The surface this binder covers on its target, a DNA polymerase sequence from Protostomia (possibly a single domain), is made of short stretches of strand and their adjoining loops. It mixes acidic and basic side chains with a few hydrophobic ones.

Target sequence: MPRSEAGEIETVVREAAESIQSGIIAQACGSYRRGKATCGDVDVLLTHPDGKSHRGVFTKLIEKLTNEGFLTDHLVSIEDSGNQKKYLGVCILKGENRKHRRLDIIVVPYDEYGCALVYFTGSAHFNRSLRHMAKKMNMSLNEHALKYGVVRKGNEKIYEGTIIPTPTEKSVFEHFKIPYRPPEERDH

Starting minibinder, 86 residues: VEVEVEPLEIDDQPAVRLVDPDGRRASGRTLLAYKRGDSLIVVLDPDASPEVRKAFIRAVIEAAREGRVDFSDADIAQLEQILRSL

Computed backbone of the complex, before any changes:
């Protein structure tokens, strides 16, 4: 889809979330956040800086967007054990000549936001490179947390490690001791 | 059991979804088959009865064989395999 259409989808989701809960953060990730002129799927990541007010937003948001006719087909609602909630669906913007688009909506706790933002922004290759670097440094990185003191036997974790605080995306890069890489520079 | 399906396009690629007889999507879950690149993704609402899920897959295969949706022979074979597993 055109980048401008992905931006309209982000805006619809953001405004609906803000009407449910003031102060909510909404950010389209993936190739949109990487600055691509043509975007694939839209992944909209939501959180609340107070660490609490994201709770209960997911269900209300999906209901509101469905009632407004924006969400047309619900594929799967996935609840992660880490308190992230993920919606997979199909949306359509209002107006003439609009097309059905795949849309993911993810609500995360604020203490997972830095890692989630890195994960959902991608690219897949970039994320694989970061996970490989984490392994070399006896760390573990996923969309929930960055951990240190990981002990492995082959590829199996014997000791899961300890969570490193990552309140921002920049802090994730700081723990790898590499310069912050802007989303536009993460294609590989 | 018989069901009705309708073709559509999602991200400019072929798809088929279950037609709700009342025109409403009460539970928010769906039965859908859609293309993403060369891959066929099939979504079967677990709350739908086994008979409805089977009827949906049969209706999708029929739509593809009749040319109402642009699914490949490999896509049809995948749908047939899914049907056998239900």
């Amino acid at each position: 889809m055109p980048r401008s259409e992905a931006g309209e989808i982000e805006t619809v989701v953001r405004e609906a979330a803000e009407s449910i809960q003031s102060g909510i953060i909404a950010q389209a990730c993936g190739s949109y956040r990487r600055g691509k002129a043509t975007c694939g799927d839209v992944d909209v990541l939501l959180t609340h800086p107070d660490g609490k007010s994201h709770r209960g937003v997911f269900t209300k948001l999906i209901e509101k967007l469905t009632n407004e006719g924006f969400l047309t087909d619900h594929l799967v609602s996935i609840e992660d054990s880490g308190n992230q909630k993920k919606y997979l669906g199909v949306c359509i913007l209002k107006g003439e000549n609009r097309k059905h688009r795949r849309l993911d909506i993810i609500v995360v706790p604020y203490d997972e936001y830095g890692c989630a933002l890195v994960y959902f922004t991608g690219s897949a290759h970039f994320n694989r490179s970061l996970r490989h670097m984490a392994k070399k440094m006896n760390m573990s990185l996923n969309e929930h947390a960055l951990k240190y003191g990981v002990v492995r036997k082959g590829n199996e974790k014997i000791y899961e490690g300890t969570i490193i605080p990552t309140p921002t995306e920049k802090s994730v890069f700081e723990h790898f001791k590499i310069p912050y890489r802007p989303p536009e520079e993460r294609d590989h | 059991v018989e069901v009705e399906v309708e073709p559509l396009e999602i991200d400019d690629q072929p798809a088929v979804r279950l037609v709700d007889p009342d025109g409403r999507r009460a539970s928010g879950r769906t039965l859908l088959a859609y293309k993403r690149g060369d891959s066929l993704i099939v979504v079967l609402d677990p709350d739908a009865s086994p008979e409805v899920r089977k009827a949906f897959i049969r209706a999708v295969i029929e739509a593809a064989r009749e040319g109402r949706v642009d699914f490949s022979d490999a896509d049809i074979a995948q749908l047939e395999q899914i049907l056998r597993s239900l």

Every structure and every shift in binding here comes from computation, and none is confirmed by measurement. Each mutant is built on the template, meaning the best design so far, and compared with it.

Mutant 1 is D11→N/D12→P, in the loop after the binder's first strand. D11 makes backbone hydrogen bonds with target H100 and R102 and a salt bridge with target R101, though it sits near the like-charged target D41. D12 forms salt bridges with target K99 and R101. The variant is predicted to engage the target far less strongly than the template. N11 keeps the backbone bonds and adds a hydrogen bond to target D41, but P12 only grazes target R101. Losing the loop's negative charge probably costs most, although proline may also distort it.

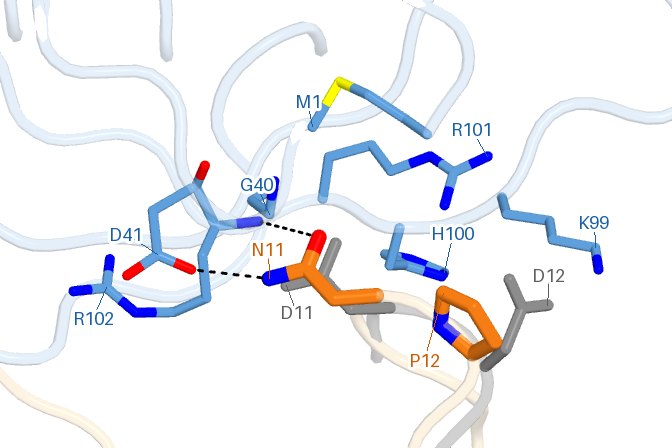
D11→N/D12→P near target D41 and K99 to R102, with old side chains in gray, new ones in orange and target residues in blue. Throughout, dashed lines are the polar contacts of just the one model drawn; the text counts only contacts that most of the models share.

Mutant 2, D12→Y, changes only the aspartate that pairs with target K99 and R101. The computed binding call is greatly weakened. Y12 lies against both residues and hydrogen-bonds to target R101, while binder E9 picks up a salt bridge with target K99. These contacts apparently cannot replace a carboxylate at position 12.

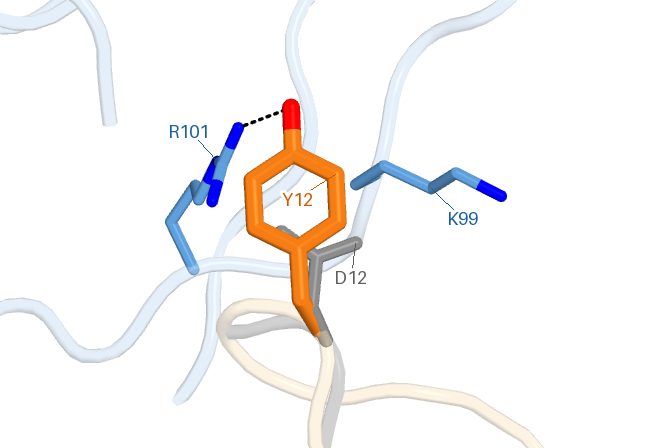
D12→Y with target K99 and R101.

Mutant 3 is L8→A/L32→E. L8, in the first strand, rests against target H100, and L32, in the third, brushes target L75. Swap in this pair and the design is expected to be a much weaker binder. It has no reliable modelled placement, so new contacts cannot be read. Alanine offers less packing surface, and glutamate would bring charge near the hydrophobic target L75 and acidic target D73; either could be responsible.

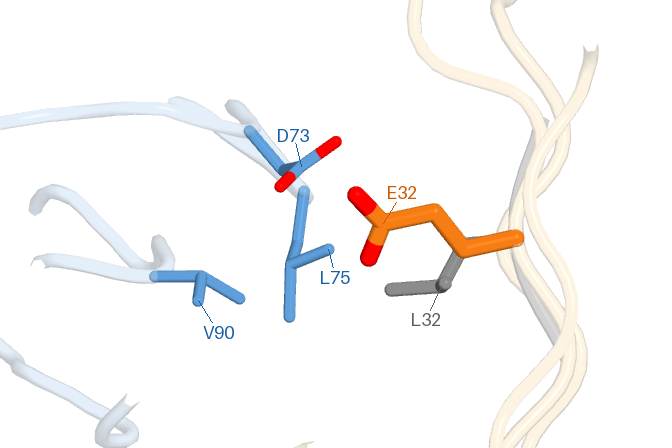
L32→E, laid onto the earlier design's pose, with target D73, L75 and V90.

Mutant 4, E9→K, reverses the charge of a first-strand residue that only skims target H100. The predicted call is that binding is down. K9 is just as peripheral, but binder T30 trades its backbone hydrogen bond with target H74 for simple packing. A positive charge may be unwelcome near the basic target loop, though the contacts do not explain the distant change.

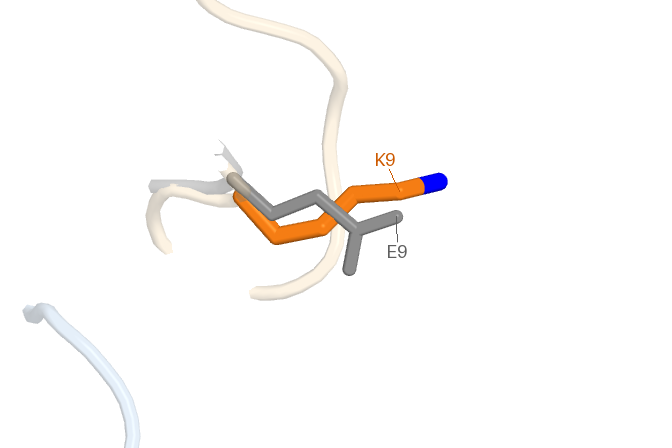
E9→K, with no target residue close enough to draw.

Mutant 5, E9→D, shortens the same glutamate at the fringe of target H100. What it produces in the model is essentially unaltered binding. D9 keeps the faint contact and the negative charge, suggesting that charge matters more than reach here.

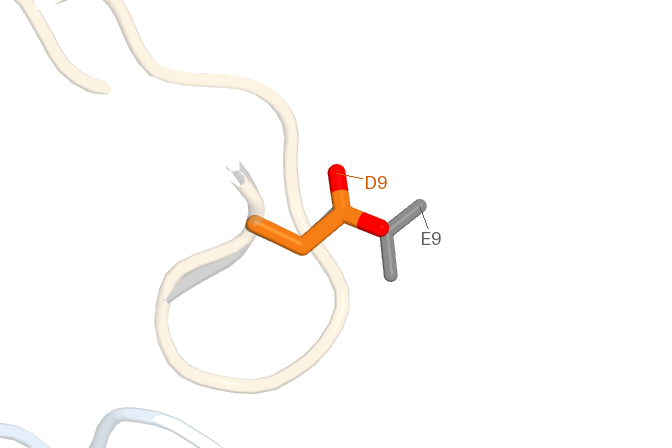
E9→D, with no target residue within drawing range.

Mutant 6 is I10→V/R25→E. I10, in the first strand, sits against target V90 and H100. R25, in a loop, hydrogen-bonds to the backbone of target T72 and forms a salt bridge with target D73. In this variant, predicted recognition of the target is far poorer. The complex is too uncertain to assign contacts. Glutamate would plausibly repel target D73, and valine would fill less hydrophobic space, but the two effects are not separated.

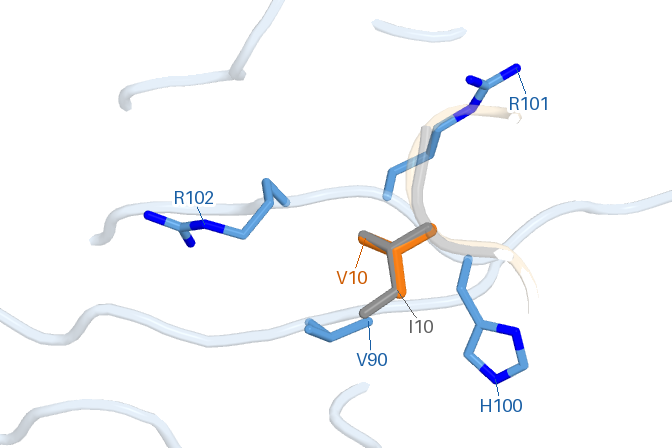
I10→V with target V90, H100, R101 and R102.

Mutant 7, T30→S, alters a loop residue whose backbone hydrogen-bonds to the backbone of target H74. The variant is predicted to engage the target more strongly than the template. S30 keeps that bond and adds another to the same target backbone. Without threonine's methyl group, the hydroxyl is probably freer to face its partner. T30→S joins the template.

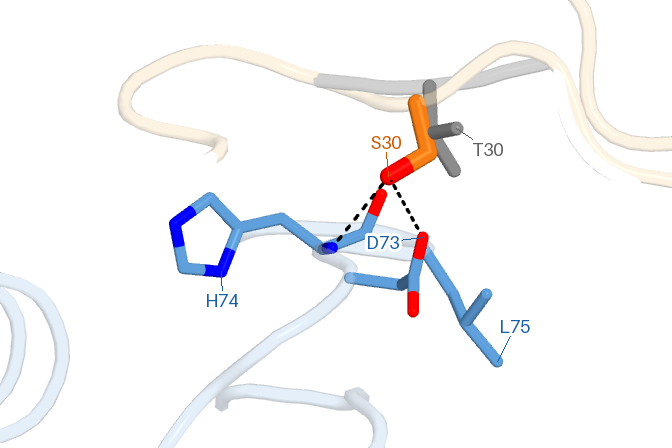
T30→S with target D73, H74 and L75.

Mutant 8, R17→A, removes the second-strand arginine that forms a salt bridge with target D73. Computed binding is greatly weakened. The binder no longer settles into a dependable pose. Since this is the only mutation, the result suggests that the charge pair helps anchor the interface.

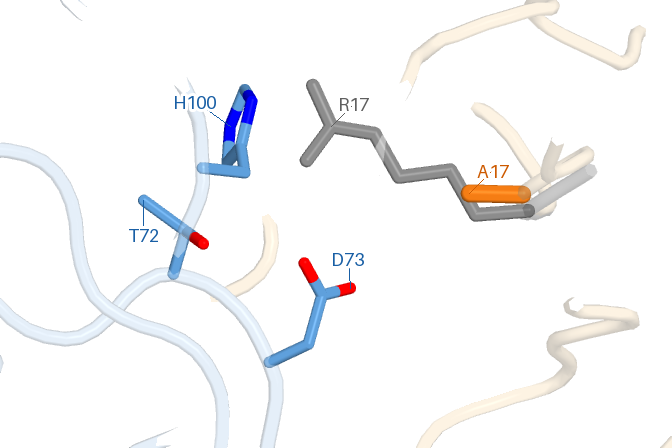
R17→A with target T72, D73 and H100.

Mutant 9 is L8→F/L32→I. L8 rests against target H100, while L32 makes only glancing contact with target L75 and V90. Swap these in and the design ends up a stronger predicted binder. F8 still meets target H100, now with an aromatic ring, and I32 packs against target D73 and L75. A broader face at 8 and a β-branched residue suited to a strand at 32 may both help, and neither can take sole credit. Both mutations enter the template alongside S30.

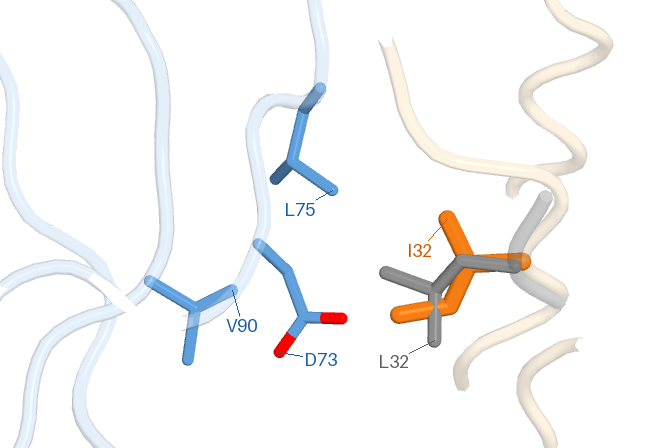
L32→I with target D73, L75 and V90.

Mutant 10 is R36→H/S39→R. R36, in the third strand, forms a salt bridge with target D41 but lies near the like-charged target R102. S39, in the fourth, has no consistent target contact. The predicted call is that binding is about flat. H36 scarcely reaches target D41, and R39 finds no lasting partner. The lost attraction may be offset by relief of the repulsion. The template stays as it is.

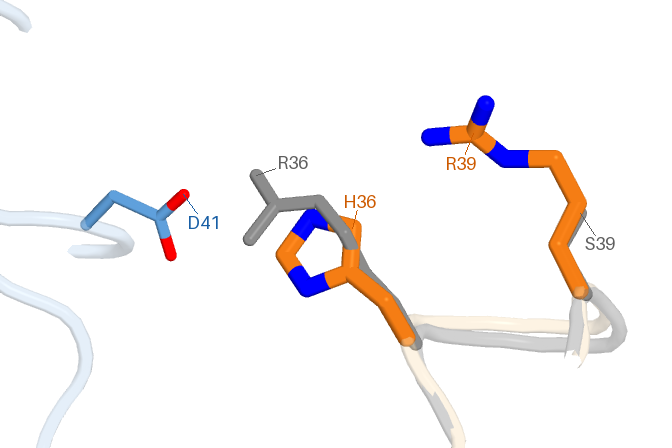
R36→H/S39→R with target D41.

Mutant 11, D22→N/D45→S, neutralizes two loop aspartates that make no persistent contact with the target. What it produces is about the same computed binding. N22 and S45 also stay clear, so these charges seem to matter little to the interface. Neither mutation is kept.

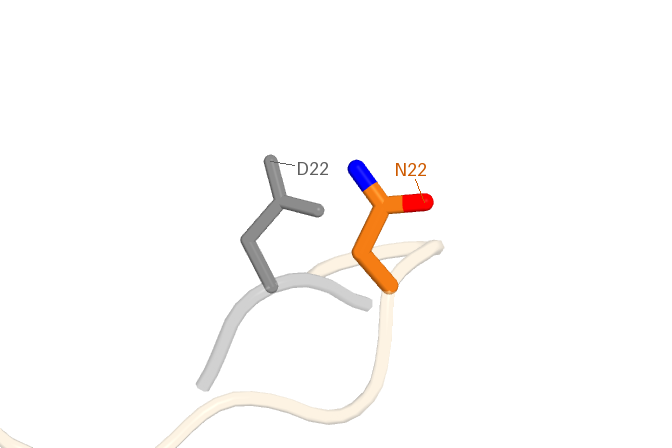
D22→N, with no target residue near enough to show.

Mutant 12 is R36→H/D70→A, combining the arginine between target D41 and R102 with a loop aspartate that has no regular target partner. In this variant, modelled recognition of the target is intact. H36 again only brushes target D41, and A70 makes no stable contact. Binder R25 regains its salt bridge with target D73, absent from the current template. The bridge at position 36 again looks dispensable, but with no gain the template is unchanged.

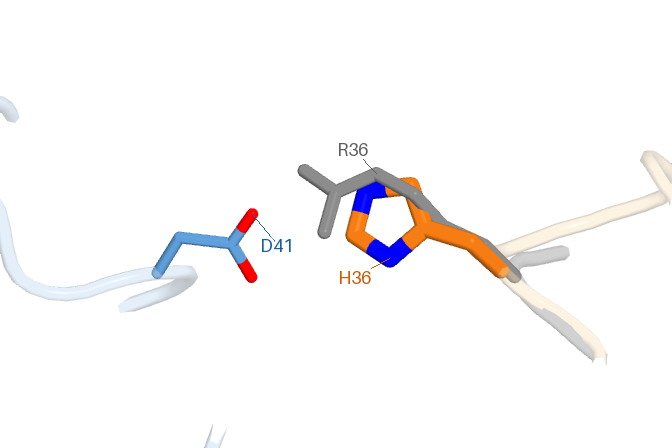
R36→H with target D41.

Mutant 13 is E9→Q/D11→P. E9 skims target H100, while D11 holds target H100 to R102 through backbone hydrogen bonds and a salt bridge. The variant is predicted to engage the target far less strongly than the template. Q9 remains peripheral, and P11 only grazes target H100 and R101. Binder D12 loses its packing with target K99, Y34 its packing with target R102, and R36 its bridge to target D41, although R17 gains a hydrogen bond to target H100. Proline has neither a backbone NH nor a charge, making it the likelier cause, but Q9 may contribute.

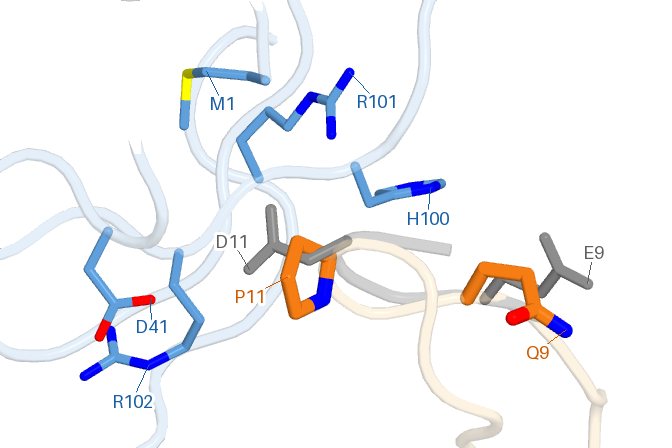
E9→Q/D11→P with target D41, H100, R101 and R102.

Mutant 14, I57→L, changes a residue in the binder's first helix that has no sustained target contact. The computed binding call is roughly unchanged. L57 likewise stays off the interface, as expected for a conservative hydrophobic swap there. It is not carried forward.

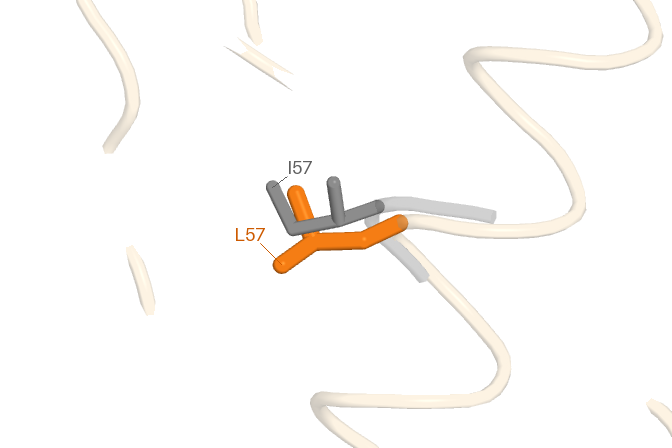
I57→L, with no target residue close enough to draw.

Mutant 15 is D11→N/S30→G. D11 bonds along target H100 to R102, and S30 hydrogen-bonds to the backbone of target H74. Swap in the pair and the design ends up a weaker predicted binder. N11 keeps the backbone bond to target H100, but has a neutral hydrogen bond to target R101 in place of the salt bridge and loses the bond to target R102. G30 retains only the backbone-to-backbone bond. Both sites give up polar contacts, so the cost may be shared.

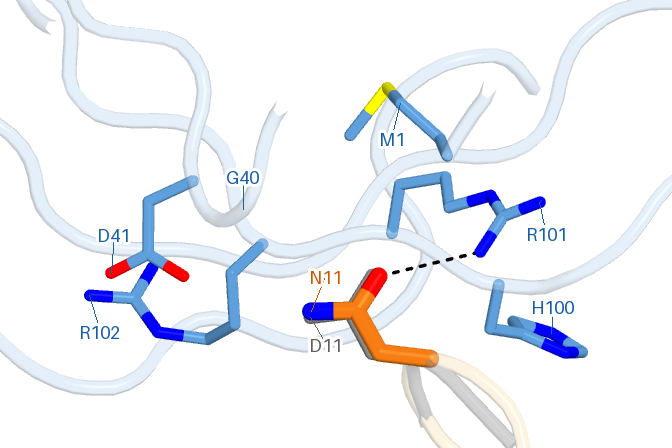
D11→N with target D41, H100, R101 and R102.

The best design overall is mutant 9, which carries L8→F/T30→S/L32→I. It is predicted to bind better than the start, and its interface is modelled with confidence.

Final sequence: VEVEVEPFEIDDQPAVRLVDPDGRRASGRSLIAYKRGDSLIVVLDPDASPEVRKAFIRAVIEAAREGRVDFSDADIAQLEQILRSL

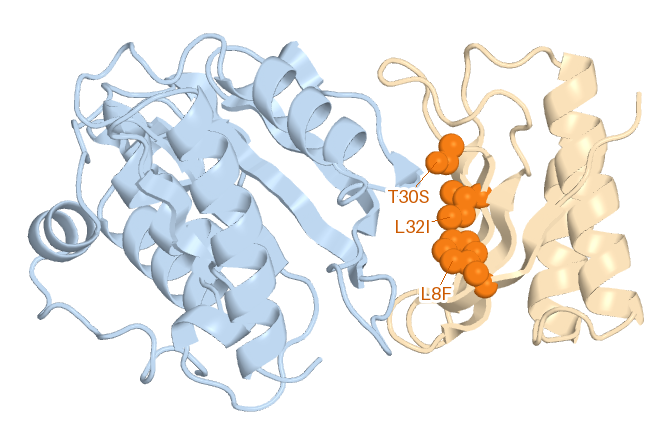
The final complex, with the target in pale blue, the binder in pale orange and side chains that differ from the start as orange spheres.

The predictions favor a binder that matches charges on both sides of this site: aspartates at 11 and 12 against the basic target stretch from K99 to R102, and arginine at 17 against target D73. They also favor backbone hydrogen bonds from position 11 to target H100 and from position 30 to target H74, with serine at 30 adding its hydroxyl. Hydrophobic packing completes the interface, with F8 on target H100, I10 on target V90, and I32, Y34 and V43 around target L75, although Y34 and V43 are untested. Positions 22, 36, 39, 45, 57 and 70 tolerate the changes tried.

The predictions argue against removing the charge at 12 or 17 and against lysine at 9. On the evidence of paired mutations only, they also discourage proline or loss of charge in the 11–12 loop, smaller side chains at 8 or 10, glutamate at 25 or 32, and glycine at 30.